A helical minibinder for a Methanohalobium cofactor biosynthesis protein

The starting design is an 88-residue minibinder that rests its first three helices against the dinitrogenase iron-molybdenum cofactor biosynthesis protein from Methanohalobium. All structures and outcomes here are computed rather than measured, so read every binding effect as a prediction.

Target sequence: MIIGITAKGKNLDEPLDPRFGRSQYIVLADSESMEFEVFENPGESAPGGAGIKAAQAIVDKDIDALITGNVGPNAFSVLSKANINVYTGASGTIRKAIDDFKAGLLDEPDAPTVKAHNGMNR

Starting binder: HFSPALQISFLQLQRAFLDDDAPTYRAEQRELVPGFTPEERAINKRFIALFVRYALEEGEEIGAMSREEKAARYRALRERVMAEIAAQ

Predicted starting complex, target first:
Amino acid sequence: MIIGITAKGKNLDEPLDPRFGRSQYIVLADSESMEFEVFENPGESAPGGAGIKAAQAIVDKDIDALITGNVGPNAFSVLSKANINVYTGASGTIRKAIDDFKAGLLDEPDAPTVKAHNGMNR
Amino acid sequence: HFSPALQISFLQLQRAFLDDDAPTYRAEQRELVPGFTPEERAINKRFIALFVRYALEEGEEIGAMSREEKAARYRALRERVMAEIAAQ
């Protein structure tokens, strides 16, 4: 499946960026082959509405799941209406986040994780 | 041009925006999408991407409308996106 990951760098050994709206990059990875591509997150430079801009870009990429650290309520609503499964609480490298996803170790919240992500579990 | 299942799916998204009800929409899609052909699945994803883009671009304007005005506007967006896809 194709997974989106918010990223601080351009390869799988770079850190995941826990910020959804303001991350610098978004990595698109095939979870089976680990082949990937990267694009700049349009939310990072947005004058306002960074989460909505990032969510729109994700929706346009036709992905199945998004891995990130945190997601705000407006972005979460958009991703949910786009039928994209959101996984939060990831940390470490992008590769570790994909491995954790494949191992079933990441949380899939049914609510946004703004500021209280450690306590908004499910 | 669009199968009955696709037309139902497009209306589910329209309603999700009108009612601001993503959980119901996700449950409805979970029931409907597994029955799609690969072509239907691709069309459904294209519709979602376009509809969401246009709804967000108009979001401040639509947010100020009455419910009846919102319903008419989201219906117009659905029809616009359907026409755009059909022209491809």

Binder L13, F17, A22 and Y25 gather around target K81, which forms a salt bridge with binder D20. On helix 2, R26 lies against target S80, hydrogen bonds to N85 and the I84 backbone, and pairs with E108, while binder Q29 meets target N83. On helix 3, I48, V52 and L56 cover target A82, V59, I52 and V78. Binder K45 pairs with target D62 and D64, and binder R53 with target D60. Each mutant is made from, and compared with, the best design so far, called the incumbent.

Checked in silico, L13M/I48V looks like a binder downgrade. In the incumbent, L13 on helix 1 rests on target K81 and I48 on helix 3 rests on target A82. The mutant has no reliable pose. Both replacements stay hydrophobic, so shape may matter here, though neither can be blamed alone.

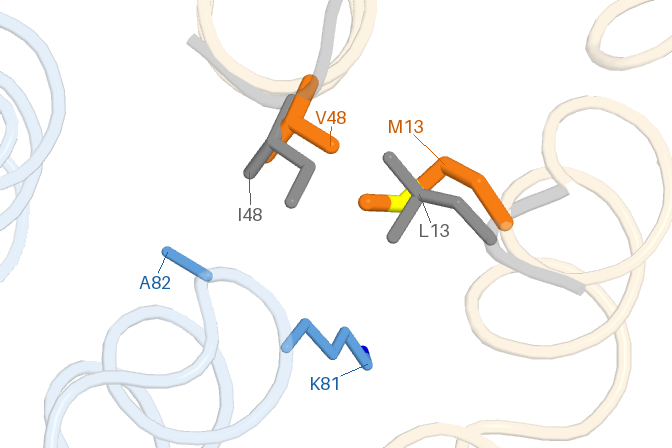
L13M and I48V near target K81 and A82, with old side chains in gray, new ones in orange and target residues in blue. Dashes in these pictures mark polar contacts in a single prediction; a bond that most other predictions lack is treated as absent in the text.

Y25F is worth a look, because it leaves predicted binding about where it was. Removing the hydroxyl from this helix 2 residue keeps the ring against target K81, which suggests that the ring supplies the contact. The starting design remains the incumbent.

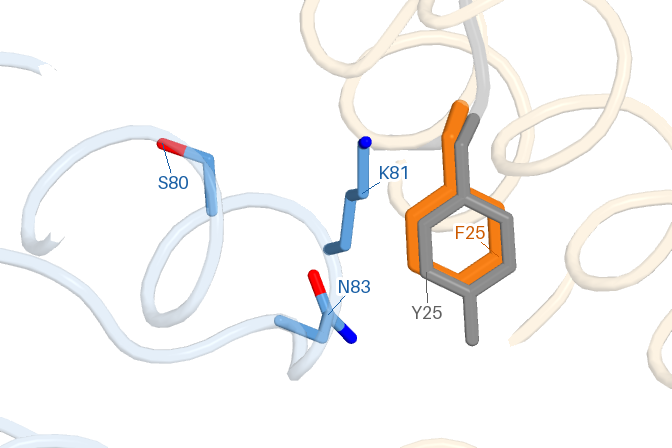
Y25F with target S80, K81 and N83.

With R26E/I48M, the predicted affinity for the target falls sharply. No dependable pose emerges. Glutamate puts a negative charge where arginine paired with target E108, and cannot donate the hydrogen bonds to target I84 and N85. That is a plausible cause, but methionine also alters the side chain facing target A82.

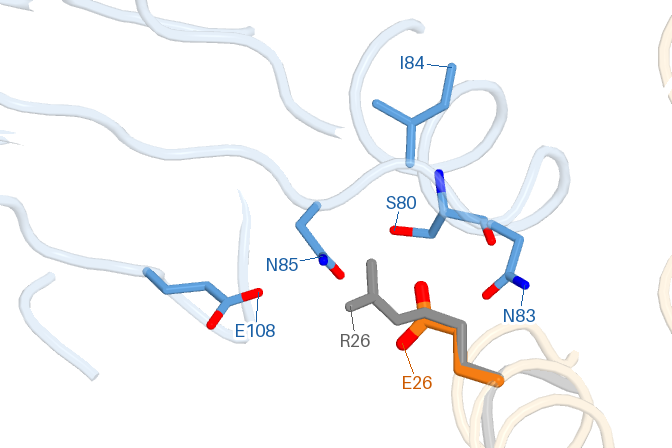
R26E overlaid on the earlier design's pose, with target S80, N83, I84, N85 and E108.

If R26I/L56Q is engineered into this binder, the target is expected to find it a much looser partner. The model cannot place the mutant with confidence. Isoleucine has none of the polar groups that R26 offers target N85 and E108, while glutamine brings an amide to the helix 3 position that covers hydrophobic target I52 and V78. Either mismatch could contribute.

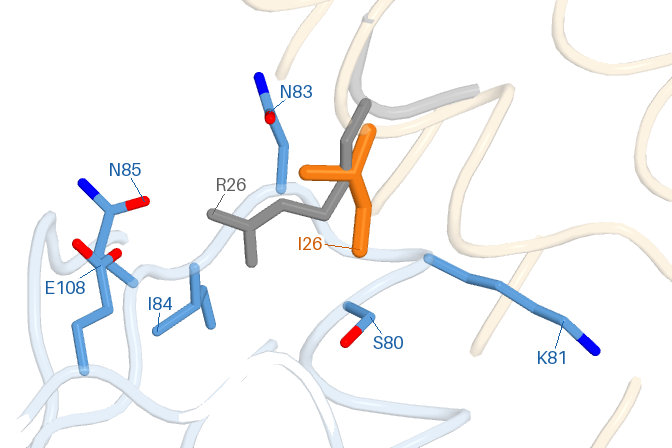
R26I overlaid on the earlier design's pose, near target S80, I84, N85 and E108.

On this prediction, L13E would make binding much weaker. Leucine lies against target K81, and the glutamate mutant has no settled pose. An acid beside a lysine sounds attractive, but binder D20 already pairs with K81. One possibility is that a carboxylate is costly to shield from water at this spot.

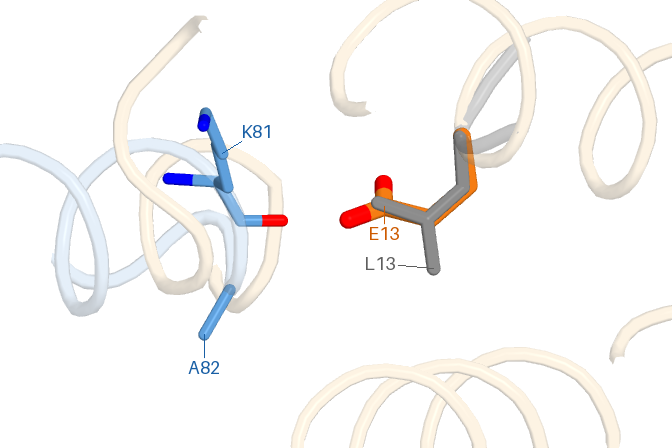
L13E overlaid on the earlier design's pose, with target K81 and A82.

A computational check of I8E/A49R points to a binder upgrade. Position 8 on helix 1 makes no lasting target contact before or after. On helix 3, A49 only grazes target V59 and D60, whereas R49 lies against V59, D60 and D62. A long, positive side chain suits this acidic patch and is the likelier source of the gain, though it is not tested alone. Both mutations enter the incumbent.

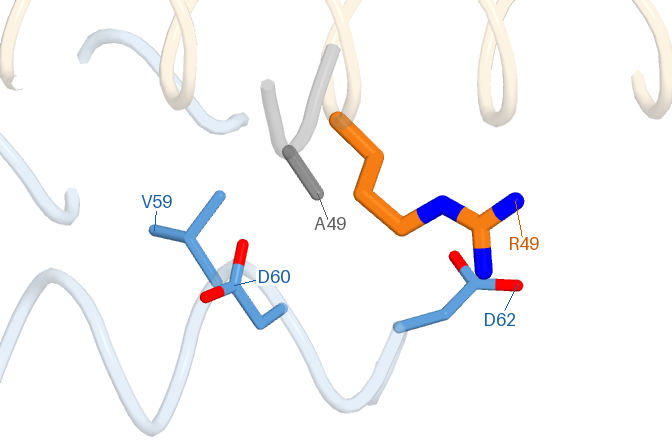
A49R with target V59, D60 and D62.

R26T is worth a look, because it severely impairs modeled binding. In this incumbent, R26 rests on target S80 and hydrogen bonds to N85; with threonine, the pose becomes uncertain. This single mutation shows that position 26 matters in its own right. Threonine is polar, but probably too short to stand in for arginine.

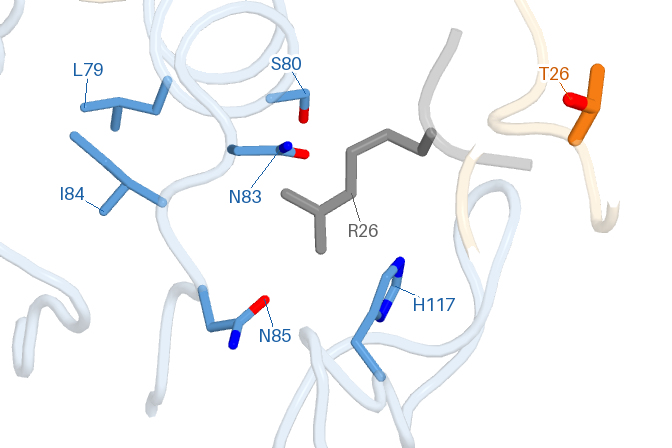
R26T overlaid on the earlier design's pose, near target S80, N83, I84 and N85.

With Y25F, now in the I8E/A49R background, the predicted affinity rises. Tyrosine contacts target K81, and phenylalanine contacts both K81 and N83. The ring may settle more closely without its hydroxyl. The same mutation was neutral earlier, so its value appears to depend on the rest of the binder. F25 is carried forward.

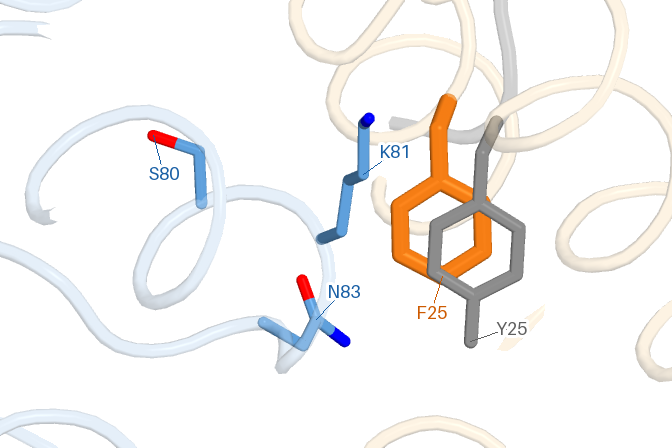
Y25F beside target S80, K81 and N83.

If A16D/I48A is built in, the target should find the binder a far looser partner, according to the model. No trustworthy pose remains. A16 on helix 1 only brushes target K81, and aspartate adds a charge there, while alanine at 48 removes most of the side chain covering target A82. Lost packing and a poorly accommodated acid are both possible causes.

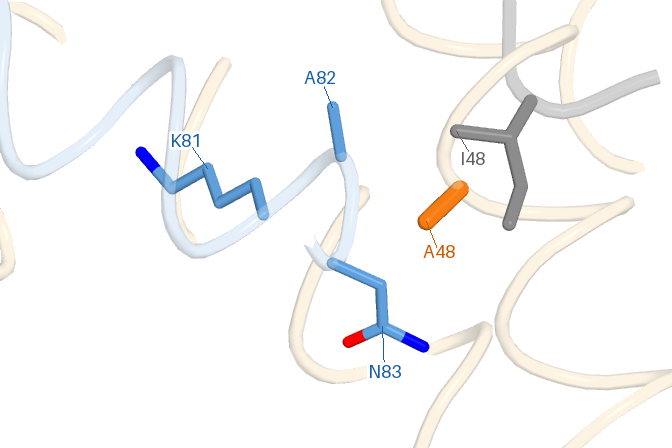
I48A with target K81, A82 and N83.

D21S/F25A would, on this prediction, make binding much weaker. Loop position 21 skims target K81 as either residue, but A25 only skims it too, giving up the ring's packing on K81 and N83. Binder R26 also loses target S80, the I84 backbone and E108. New contacts from binder A22 to target S77 and from binder R30 to target E108 do not make up for this. The ring may help hold helix 2 in place, although D21S could share the blame.

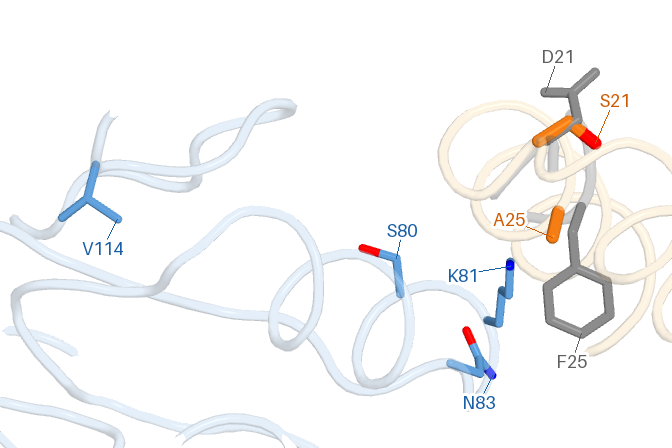
F25A and D21S with target S80, K81, N83 and V114.

Checked in silico, R26L looks like a major downgrade. Leucine keeps the packing on target S80 but loses the incumbent's hydrogen bonds to I84 and N85 and its salt bridge to E108. Binder K45 and R49 pick up contacts with target D62, to no net benefit. The inference is that arginine's charged, hydrogen-bonding tip matters, and a hydrocarbon stem is not enough.

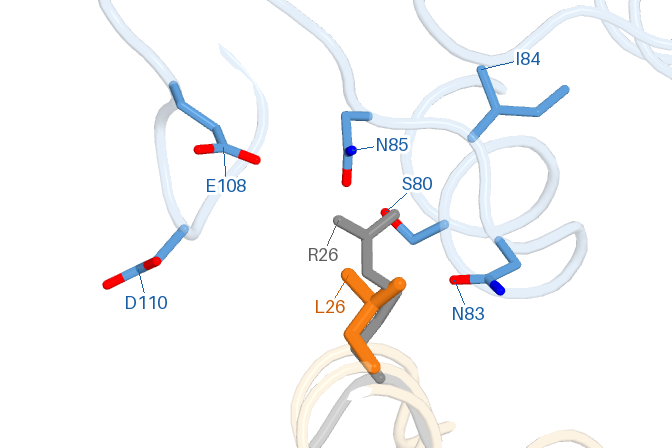
R26L near target S80, I84, N85 and E108.

D21N/I48Y is worth a look, because it is predicted to impair binding badly. The mutant finds no convincing pose. Asparagine neutralizes a loop residue at the fringe of target K81, and tyrosine puts a large ring where isoleucine fits against target A82. Crowding at 48 is a reasonable guess, but the two effects are not separated.

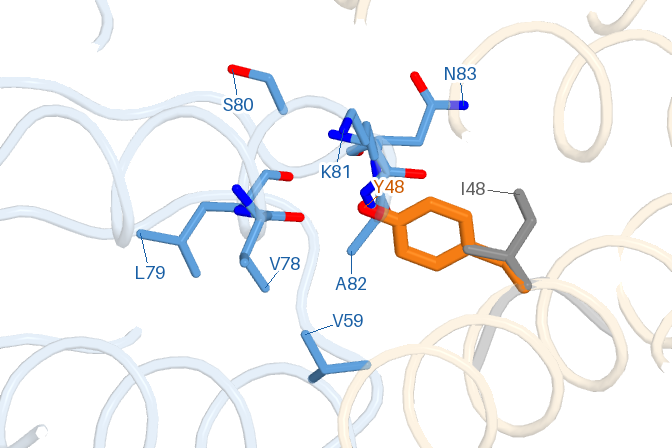
I48Y overlaid on the earlier design's pose, near target V59, V78, A82 and N83.

With P23E/R26G, the computed affinity drops steeply. Position 23 on helix 2 stays clear of the target, and glycine at 26 gives up the contacts with target S80, I84, N85 and E108. The binder shifts, F25 loses target N83, and binder K45 gains a salt bridge to target D62. Losing arginine probably accounts for much of the drop, and glycine may also loosen the helix.

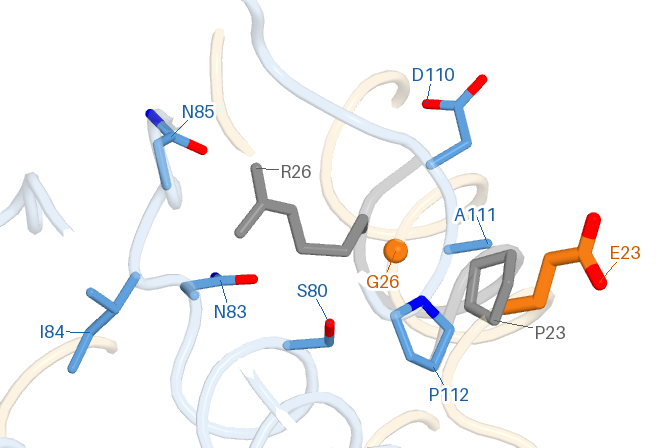
R26G and P23E near target S80, I84, N85 and D110.

If L13E is engineered into the present incumbent, the target is again predicted to find it a much looser partner. The leucine that rests on target K81 is replaced, and the pose is again unresolved. The mutations adopted since the first attempt do not make room for an acid here.

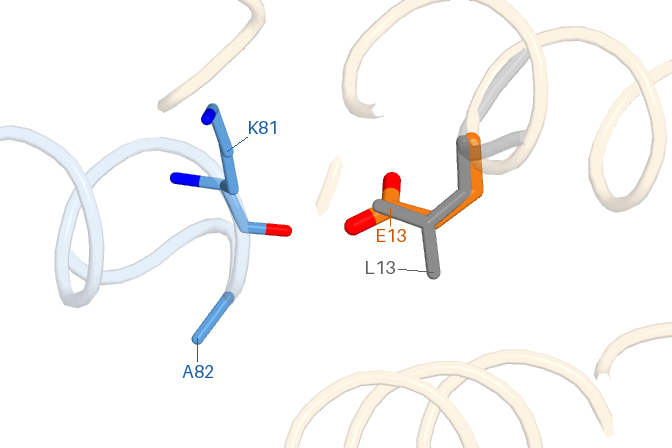
L13E overlaid on the earlier design's pose, beside target K81 and A82.

On this prediction, F25W/R49H would make binding weaker. Tryptophan keeps the packing on target K81 and N83 and adds hydrogen bonds to N83 and the backbone of S80 and K81. Histidine still meets target D60 but trades packing on V59 for a hydrogen bond to its backbone. These contacts do not explain the decline, though histidine's shorter reach and mostly neutral charge may suit the acidic patch less well.

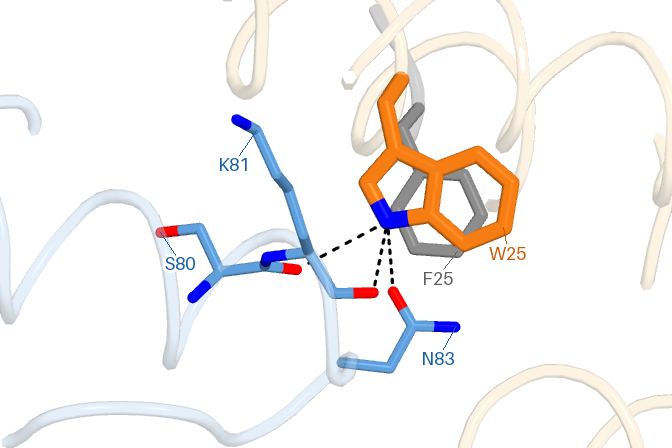
F25W with target S80, K81 and N83.

Run through the same computation, A22E/R26V looks like a large downgrade. Its placement on the target is unreliable. Glutamate adds bulk and charge where A22 on helix 2 sits against target K81, and valine cannot reproduce arginine's bonds to target I84, N85 and E108. Since replacing R26 alone is already so damaging, this mutant says little about A22E.

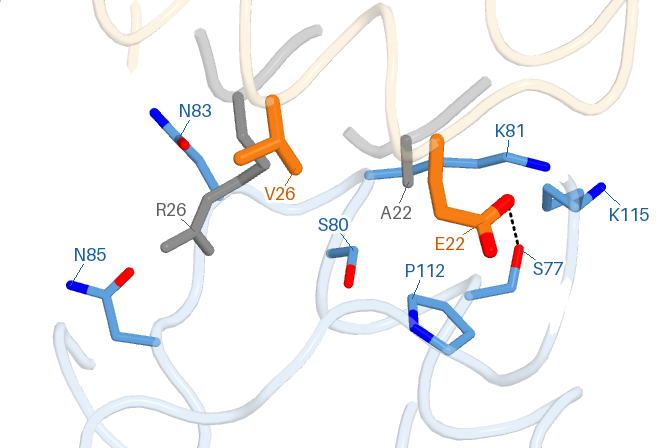
A22E and R26V overlaid on the earlier design's pose, near target S80, K81 and N85.

L13P/P23R is worth a look, because it improves predicted binding. P23 has no steady partner, whereas R23 forms a salt bridge with target D110 and a hydrogen bond to its backbone. Binder F25 gains target S80 and binder R26 gains target N83, while the R26 bond to the I84 backbone and the R49 packing on target D60 are lost. P13 no longer holds target K81, so that contact is dispensable in this combination. The new charge pair is the likeliest benefit, but neither mutation is isolated. Both join the incumbent.

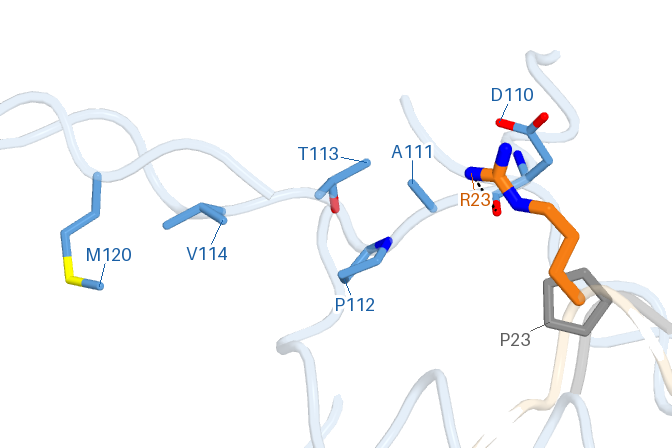
P23R with target D110, A111 and P112.

With D19F/R75A, the modeled affinity stays about where it was. Neither position 19 on helix 1 nor position 75 on helix 4 keeps contact with the target before or after, which fits the lack of effect. The incumbent is retained.

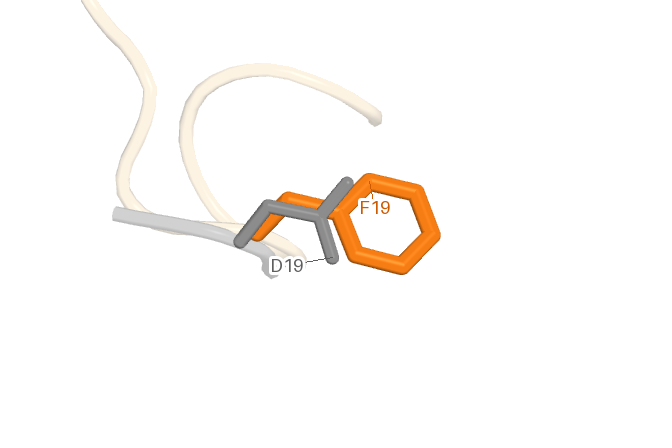
D19F, with no target residue close enough to be drawn.

The best design overall carries I8E/L13P/P23R/Y25F/A49R. It is predicted to bind far better than the starting design, and its interface is modeled with confidence.

Final binder: HFSPALQESFLQPQRAFLDDDARTFRAEQRELVPGFTPEERAINKRFIRLFVRYALEEGEEIGAMSREEKAARYRALRERVMAEIAAQ

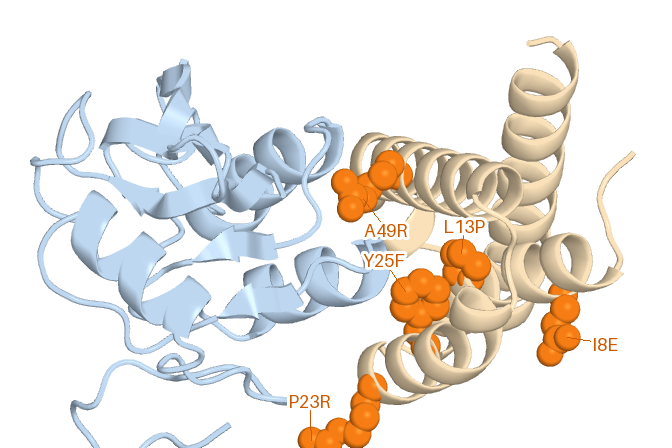
The final complex, with the target in pale blue, the binder in pale orange and side chains that differ from the start as orange spheres.

The predictions favor a binder that packs around target S80 to N83 and reaches the acidic regions on either side with long, positive side chains. Arginine at binder position 26 is the clearest preference: in the final model it meets target S80, N83, N85 and E108, and every mutant that replaces it fares much worse. Arginine also appears favored at 23, opposite target D110, and at 49, where it finally lies against target V59 and I84 and hydrogen bonds to the backbone of K61, I63 and A82. Both arrive with a second mutation, so their individual worth is less certain. Binder K45 pairs with target D62 and D64.

Around target K81, the models favor phenylalanine at binder position 25, and the best design keeps F17, a small A22 and the D20 salt bridge. Hydrophobic binder I48, V52 and L56 cover target A82, V59 and V78. Isoleucine is the safest choice at 48, since every mutant replacing it is predicted to bind less well, though each carries another change. The predictions argue against glutamate at 13, against anything short, nonpolar or acidic at 26 and, more tentatively, against removing the ring at 25.